# Designing an antibody Fv against a Parvarchaeum acidophilus thioesterase superfamily protein

Target sequence, which may be one domain of the protein: MENMYSFAEDVKIYDTDAQGIVHYAGYYRFFTDAMQEFIRSKGYKFPIIDDKHWFVVIESNAKYIKSARLGETLTTYLTISKVSNKIIRFDFDIKRDDDIICQGYLLHICIDKNSWKSTEIPQELLDLLNK

Starting Fv, heavy and light chains: VH: DVQLQESGPSLVKPSQTLSLTCSVTGDSITNDYWSWIRKFPGNRLEYMGYVNDEGKTAYNPSLKSRISITRDTSKNQYYLDLNSVTTEDTATYYCANDDGDYWGQGTLVTVSA VL: DIVLTQSPATLSVTPGNSVSLSCRASQSIYVVLHWYQQKSHESPRLLIKYAKIRESGIPSRFSGSGSGTDFTLSINSVETEDFGMYFCQQSDNDLLTFGGGTKLEIK

Predicted starting complex, target first:
Amino acid sequence: MENMYSFAEDVKIYDTDAQGIVHYAGYYRFFTDAMQEFIRSKGYKFPIIDDKHWFVVIESNAKYIKSARLGETLTTYLTISKVSNKIIRFDFDIKRDDDIICQGYLLHICIDKNSWKSTEIPQELLDLLNK
Amino acid sequence: DVQLQESGPSLVKPSQTLSLTCSVTGDSITNDYWSWIRKFPGNRLEYMGYVNDEGKTAYNPSLKSRISITRDTSKNQYYLDLNSVTTEDTATYYCANDDGDYWGQGTLVTVSA
Amino acid sequence: DIVLTQSPATLSVTPGNSVSLSCRASQSIYVVLHWYQQKSHESPRLLIKYAKIRESGIPSRFSGSGSGTDFTLSINSVETEDFGMYFCQQSDNDLLTFGGGTKLEIK
């Protein structure tokens, strides 16, 4: 029943330009909020997963399909399209009702926060991600 | 700074075990992932595997039945054992951290009767 | 296995000219591709990680680009110290693989 995570939130004034239209950069907040809440739902903090591990973005992408306005509620759907020992990619669809507003992804590598070297994603988290 | 040096025999007979040591100075081997890479005649590079900061290993599947990577944190060394070698294992063997920032100088190992 | 195909196998250039080296992956590796230089009698040296991030101490004449399956290492105004072998390497999955290399030589 939980094959896809979703997170709904309102467009805020800080997401928009002077006409109340969401900035291209504002959609990354929706991606990040959905991802943060997903990871927190698994018992971890984001981007610091625990005392040792961070997820660091190494590539991001967004496609802007339709505009969204101040006060609208957008639902961000999150899926995981790539998991390896050290790499995780989150894909996002932002929708207003049935309309696709924005699509994108965030590609991460797991880093040891003290040494700043790549490190394996904690096995407990990998197990919770259905792999 | 961080330095790696390979040591071990330059000649190994077929069917024997190739054993190499990587000595690490300038950092503790508990602070990084440490790997072995080899370069065949003809300039082909092959990743062999690593031992991580907690002592866990991951190996190239093509070598999985023959390879062992171990470490000794008290000596700050990690090791390669490759069993049942053939002449096709003749290569220059490098130790390196897995992110590729630090490499040893490499050691040529010839497998021949 | 993810196969990385580098082309050309050999590239002859007069110092001062610019060159581009190609690396093609057999499947998408996103940006999880790294470039190494290996000069004669030396160990490999990491130049570029994650397709486009230059390592500390690497001259700005080196740059990387690409994502997915097609990647390029560019060298603006080649210097005599740049001649040698160049390898791409992916770490997108747990089996790291290298390309076959491009030899950069003086024309």

The site combined a strand surface, bearing target Ile58, Glu59, Ile87, Leu107 and Ile109, with loops carrying Asn85, Lys86 and Lys117 through Glu120. Broadly, the light chain covered the strands and the heavy chain met the loops.

All structures and outcomes here were computed, and none was confirmed by experiment. Antibody numbering runs sequentially along each chain. Binder residues are marked heavy or light, and unmarked residues belong to the target. Each round tested one substitution on the incumbent, the best design up to that point.

## Round 1: heavy K56R

Heavy Lys56, in CDR-H2, had no consistent contact with the target before it was changed to arginine. The variant performed on a par with the starting design in silico and was not kept. Arginine formed a salt bridge with Glu120, but an exposed charge pair may gain little over the water it displaces.

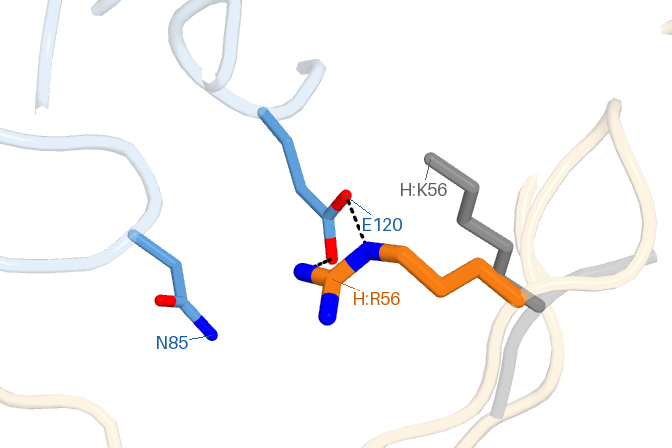
Heavy K56R near Asn85 and Glu120, with the old side chain in gray, the new one in orange and target residues in blue. Only one of the repeated predictions is pictured each time, with dashes for its possible hydrogen bonds; the description keeps to bonds found in a majority of the models.

## Round 2: light V32M

Methionine replaced light Val32, a CDR-L1 residue that rested against Ile87. This underperformed in silico and was dropped. The variant could not be placed reliably on the target, so its contacts are unknown. A long, flexible side chain may have fitted this hydrophobic spot less well than compact valine.

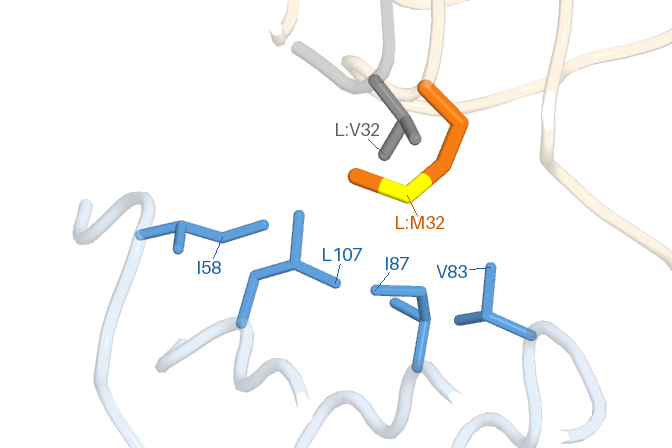
Light V32M with target Ile58, Val83, Ile87 and Leu107.

## Round 3: heavy N97R

Heavy Asn97, at the base of CDR-H3, made no lasting target contact and was exchanged for arginine. The starting design stayed in place, as the variant underperformed in silico. No dependable binding geometry emerged, and contacts do not explain the loss. A bulky cation might have disturbed the loop's shape.

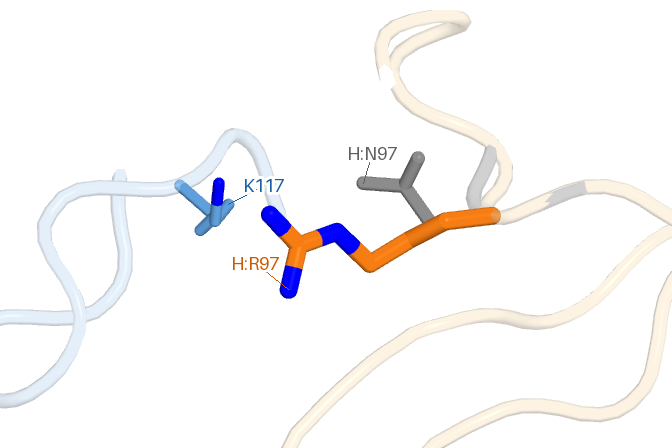
Heavy N97R with target Lys117.

## Round 4: light Y30I

Light Tyr30 in CDR-L1 lay against Lys82, Arg89 and Leu107. With isoleucine there, the design underperformed in silico, and tyrosine was retained. The modelled complex became uncertain. Isoleucine probably could not reproduce the reach and broad face of a ring spanning several target side chains.

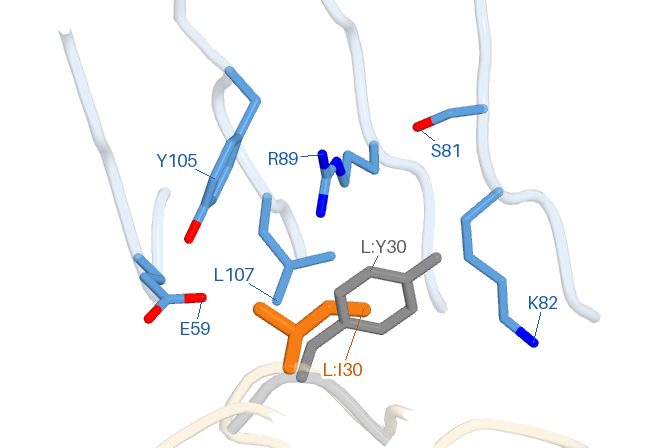
Light Y30I overlaid on the earlier design's pose, with target Glu59, Ser81, Lys82, Arg89, Tyr105 and Leu107.

## Round 5: heavy A58T

Threonine was tried in place of heavy Ala58, a CDR-H2 residue with no regular target contact. It outperformed the starting design in silico, and the variant became the incumbent. The threonine only grazed Asn85 and Glu120, while heavy Tyr50 gained packing against Glu120. A slightly larger polar side chain may have helped this edge of the interface settle.

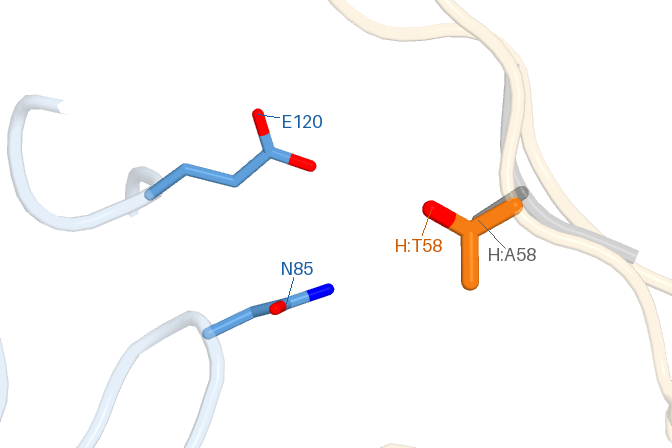
Heavy A58T with target Asn85 and Glu120.

## Round 6: light S91A

Light Ser91 in CDR-L3, which just brushed Ile87, was changed to alanine. The result was level with the incumbent in silico and was set aside. Alanine kept the same faint contact, suggesting that the hydroxyl contributed little.

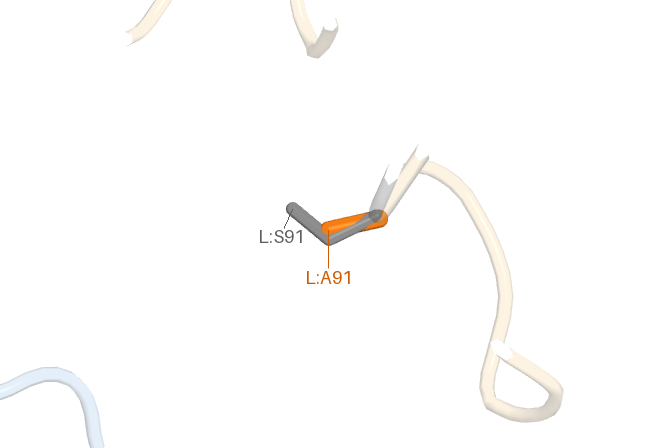
Light S91A, with no target residue close enough to be drawn.

## Round 7: light D92V

Light Asp92 in CDR-L3 engaged Lys82 through a salt bridge, packing and a hydrogen bond from its own backbone. The valine variant outperformed the incumbent by a wide margin in silico and replaced it.

Valine gave up the Lys82 contacts and lightly touched Val83, Ser84 and Ile87. Light Tyr30 shifted its packing from Lys82 and Arg89 to Glu59 and Tyr105. Heavy Thr58 gained a hydrogen bond to Asn85, and heavy Asp53 no longer sat close to the like-charged Asp112. Since valine's own contacts were slight, the gain plausibly came from a reseating of the whole Fv once a charge beside the hydrophobic strand surface was removed.

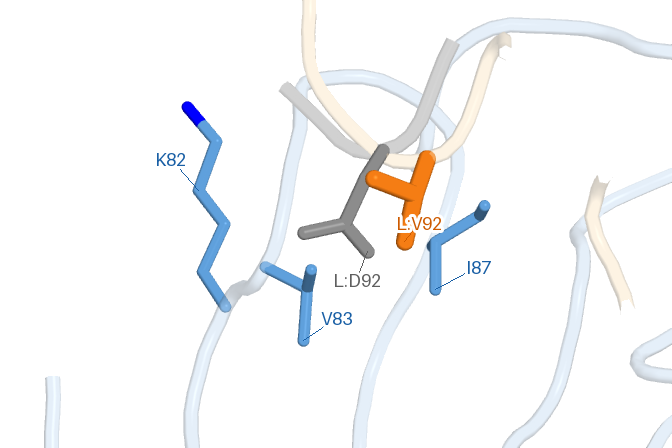
Light D92V with target Lys82, Val83 and Ile87.

## Round 8: heavy Y33R

Heavy Tyr33 in CDR-H1 packed against Lys86, Thr119 and Glu120 and hydrogen-bonded to the Glu120 backbone. Arginine in its place underperformed severely in silico and was discarded. The prediction gave no trustworthy arrangement for the complex. Although Glu120 offered a possible partner, a positive charge so near Lys86 was probably unfavorable.

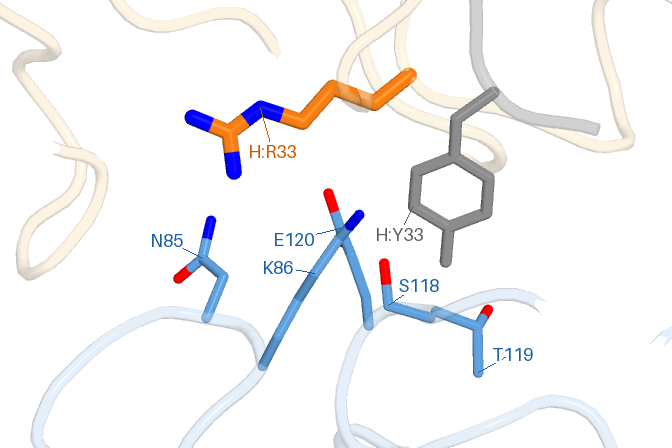
Heavy Y33R with target Asn85, Lys86, Ser118, Thr119 and Glu120.

## Round 9: heavy D53E

Heavy Asp53 in CDR-H2, which formed a salt bridge with Lys52, was lengthened to glutamate. The substitution underperformed in silico, leaving the incumbent unchanged. The bridge was lost and the carboxylate came close to Asp112. The extra methylene apparently carried the charge away from its partner and toward another acid.

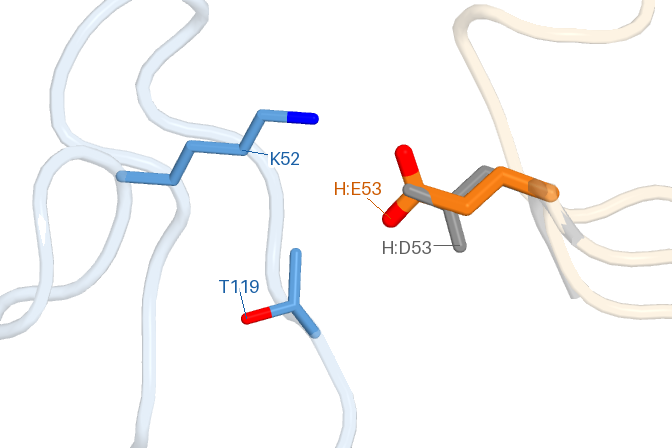
Heavy D53E with target Lys52 and Thr119.

## Round 10: light Y50L

Light Tyr50 in CDR-L2 made only glancing contact with Ile58 and Ile109 in the incumbent. Leucine underperformed by a large margin in silico and went no further. The Fv's placement became unreliable. Such modest contacts hardly explain so large a loss, though the ring may have covered the two isoleucines or supported neighboring loops in a way leucine could not.

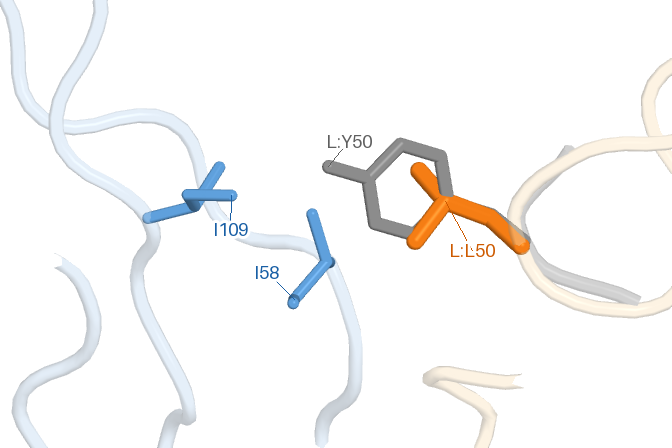
Light Y50L overlaid on the earlier design's pose, with target Ile58 and Ile109.

## Round 11: heavy D32E

Glutamate replaced heavy Asp32, a CDR-H1 residue that packed against Lys117 and formed a salt bridge with it. In silico the variant roughly matched the incumbent, which stayed. Glutamate kept the packing but lost the bridge, while heavy Asp101 paired with Lys117 and heavy Asp99 packed against it. The neighboring acids seem to have compensated.

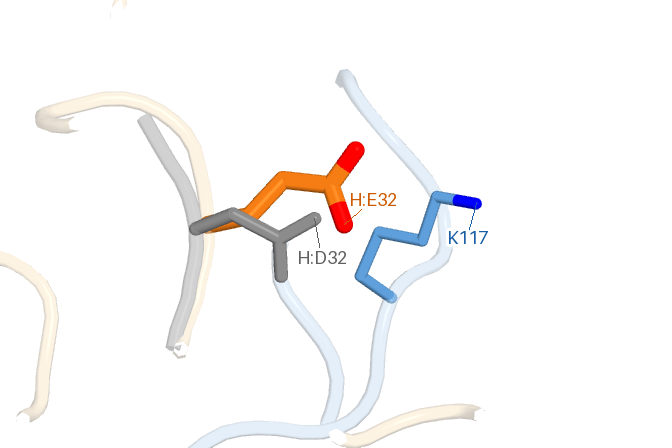
Heavy D32E with target Lys117.

## Round 12: heavy D53R

This round reversed the charge of heavy Asp53, still paired with Lys52. Arginine underperformed heavily in silico and was not adopted. It formed a salt bridge with Asp112 and a hydrogen bond to Thr119, and light Tyr30 regained packing against Arg89. However, the Lys52 bridge disappeared, as did the bond from heavy Thr58 to Asn85. Taken with round 9, this suggests that longer side chains of either charge fitted poorly here.

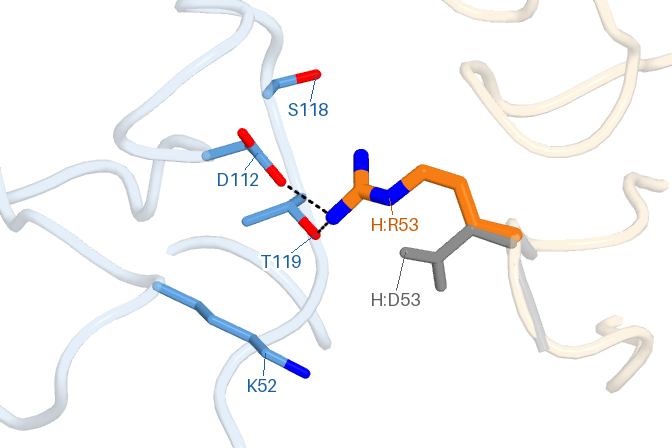
Heavy D53R with target Lys52, Asp112, Ser118 and Thr119.

## Round 13: light V31R

Light Val31 in CDR-L1 leaned on Glu59 and hydrogen-bonded to it through its own backbone. Changing it to arginine made no appreciable difference in silico, so valine remained. The backbone bond survived, and arginine added a hydrogen bond to the Ile58 backbone, which may merely have offset the lost packing.

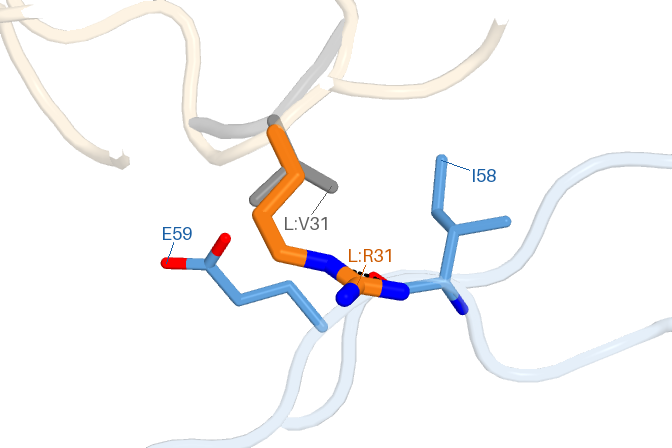
Light V31R with target Ile58 and Glu59.

## Round 14: light V31A

The same light Val31, with its packing and backbone bond to Glu59, was next shortened to alanine. This variant held even with the incumbent in silico and was not carried forward. The backbone bond persisted, and light Ser67 gained a hydrogen bond to Glu59. With three quite different side chains performing alike, the main chain probably supplied the useful contact.

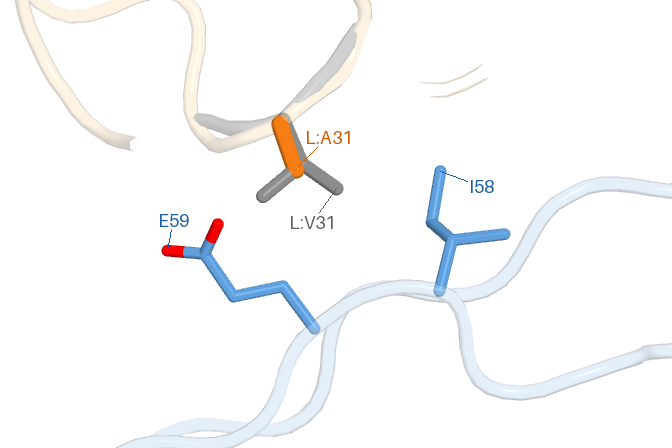
Light V31A with target Ile58 and Glu59.

## Round 15: heavy Y33L

Leucine was substituted for heavy Tyr33, which still packed against Lys86, Thr119 and Glu120 and bonded to the Glu120 backbone. The variant outperformed the incumbent in silico and took its place. Leucine touched only Thr119, but heavy Asp99 gained a salt bridge with Lys86. A smaller, neutral side chain may have let that lysine reach the CDR-H3 acids, whereas the arginine of round 8 would have crowded and repelled it.

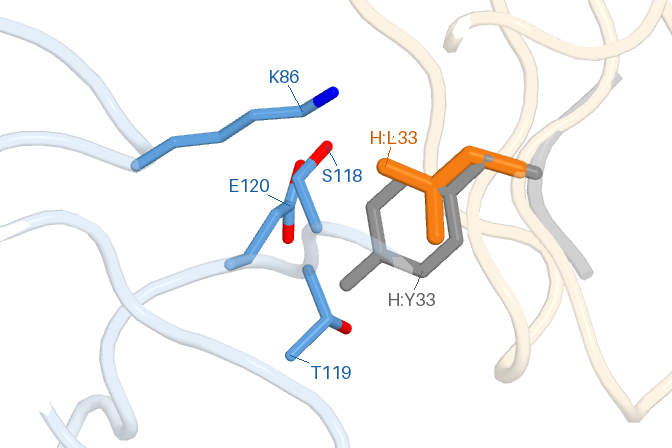
Heavy Y33L with target Lys86, Ser118, Thr119 and Glu120.

## The final design

The best design combined heavy Y33L+A58T with light D92V. It far outperformed the starting Fv in silico, and its interface was predicted with confidence.

Final sequences: VH: DVQLQESGPSLVKPSQTLSLTCSVTGDSITNDLWSWIRKFPGNRLEYMGYVNDEGKTTYNPSLKSRISITRDTSKNQYYLDLNSVTTEDTATYYCANDDGDYWGQGTLVTVSA VL: DIVLTQSPATLSVTPGNSVSLSCRASQSIYVVLHWYQQKSHESPRLLIKYAKIRESGIPSRFSGSGSGTDFTLSINSVETEDFGMYFCQQSVNDLLTFGGGTKLEIK

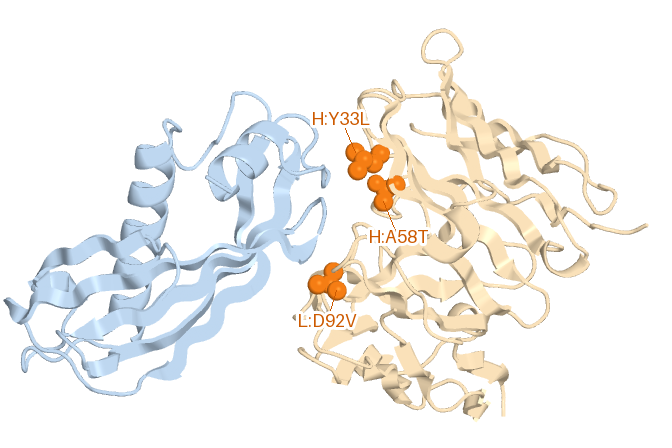
The final complex, with the target in pale blue, the binder in pale orange and the side chains that differ from the start as orange spheres.

## What the predictions favor for this target

On the strands, the predictions favored aromatic rings and compact nonpolar residues. Light Tyr30 covered Glu59, Tyr105 and Leu107 and hydrogen-bonded to Arg89, while light Tyr50 lay over Ile58 and Ile109. Valine suited light 32, against Ile87, and was strongly preferred to aspartate at light 92. Light 31 bonded to Glu59 through its backbone and tolerated varied side chains.

At the loops, the modelled interface relied on acids and hydrogen bonds. Heavy Asp98 and Asp99 paired with Lys86, and heavy Asp99 also bonded to Ser118. Heavy Tyr50 and Asn52 held Glu120, while heavy Tyr50, heavy Thr58 and light Asp94 converged on Asn85. Of these, only heavy 58 was varied, with threonine preferred to alanine. Heavy 33 favored neutral leucine against Thr119, and either acid served at heavy 32 beside Lys117. Short aspartate was the best residue tried at heavy 53, although its Lys52 bridge was not among the final contacts.

The predictions argued against aliphatic replacements for light Tyr30 or Tyr50, methionine at light 32, glutamate at heavy 53, and arginine at heavy 33, 53 or 97. A salt bridge alone was a poor guide to predicted binding: new ones accompanied no gain at heavy 56 and a large loss at heavy 53, while giving one up at light 92 accompanied the largest improvement.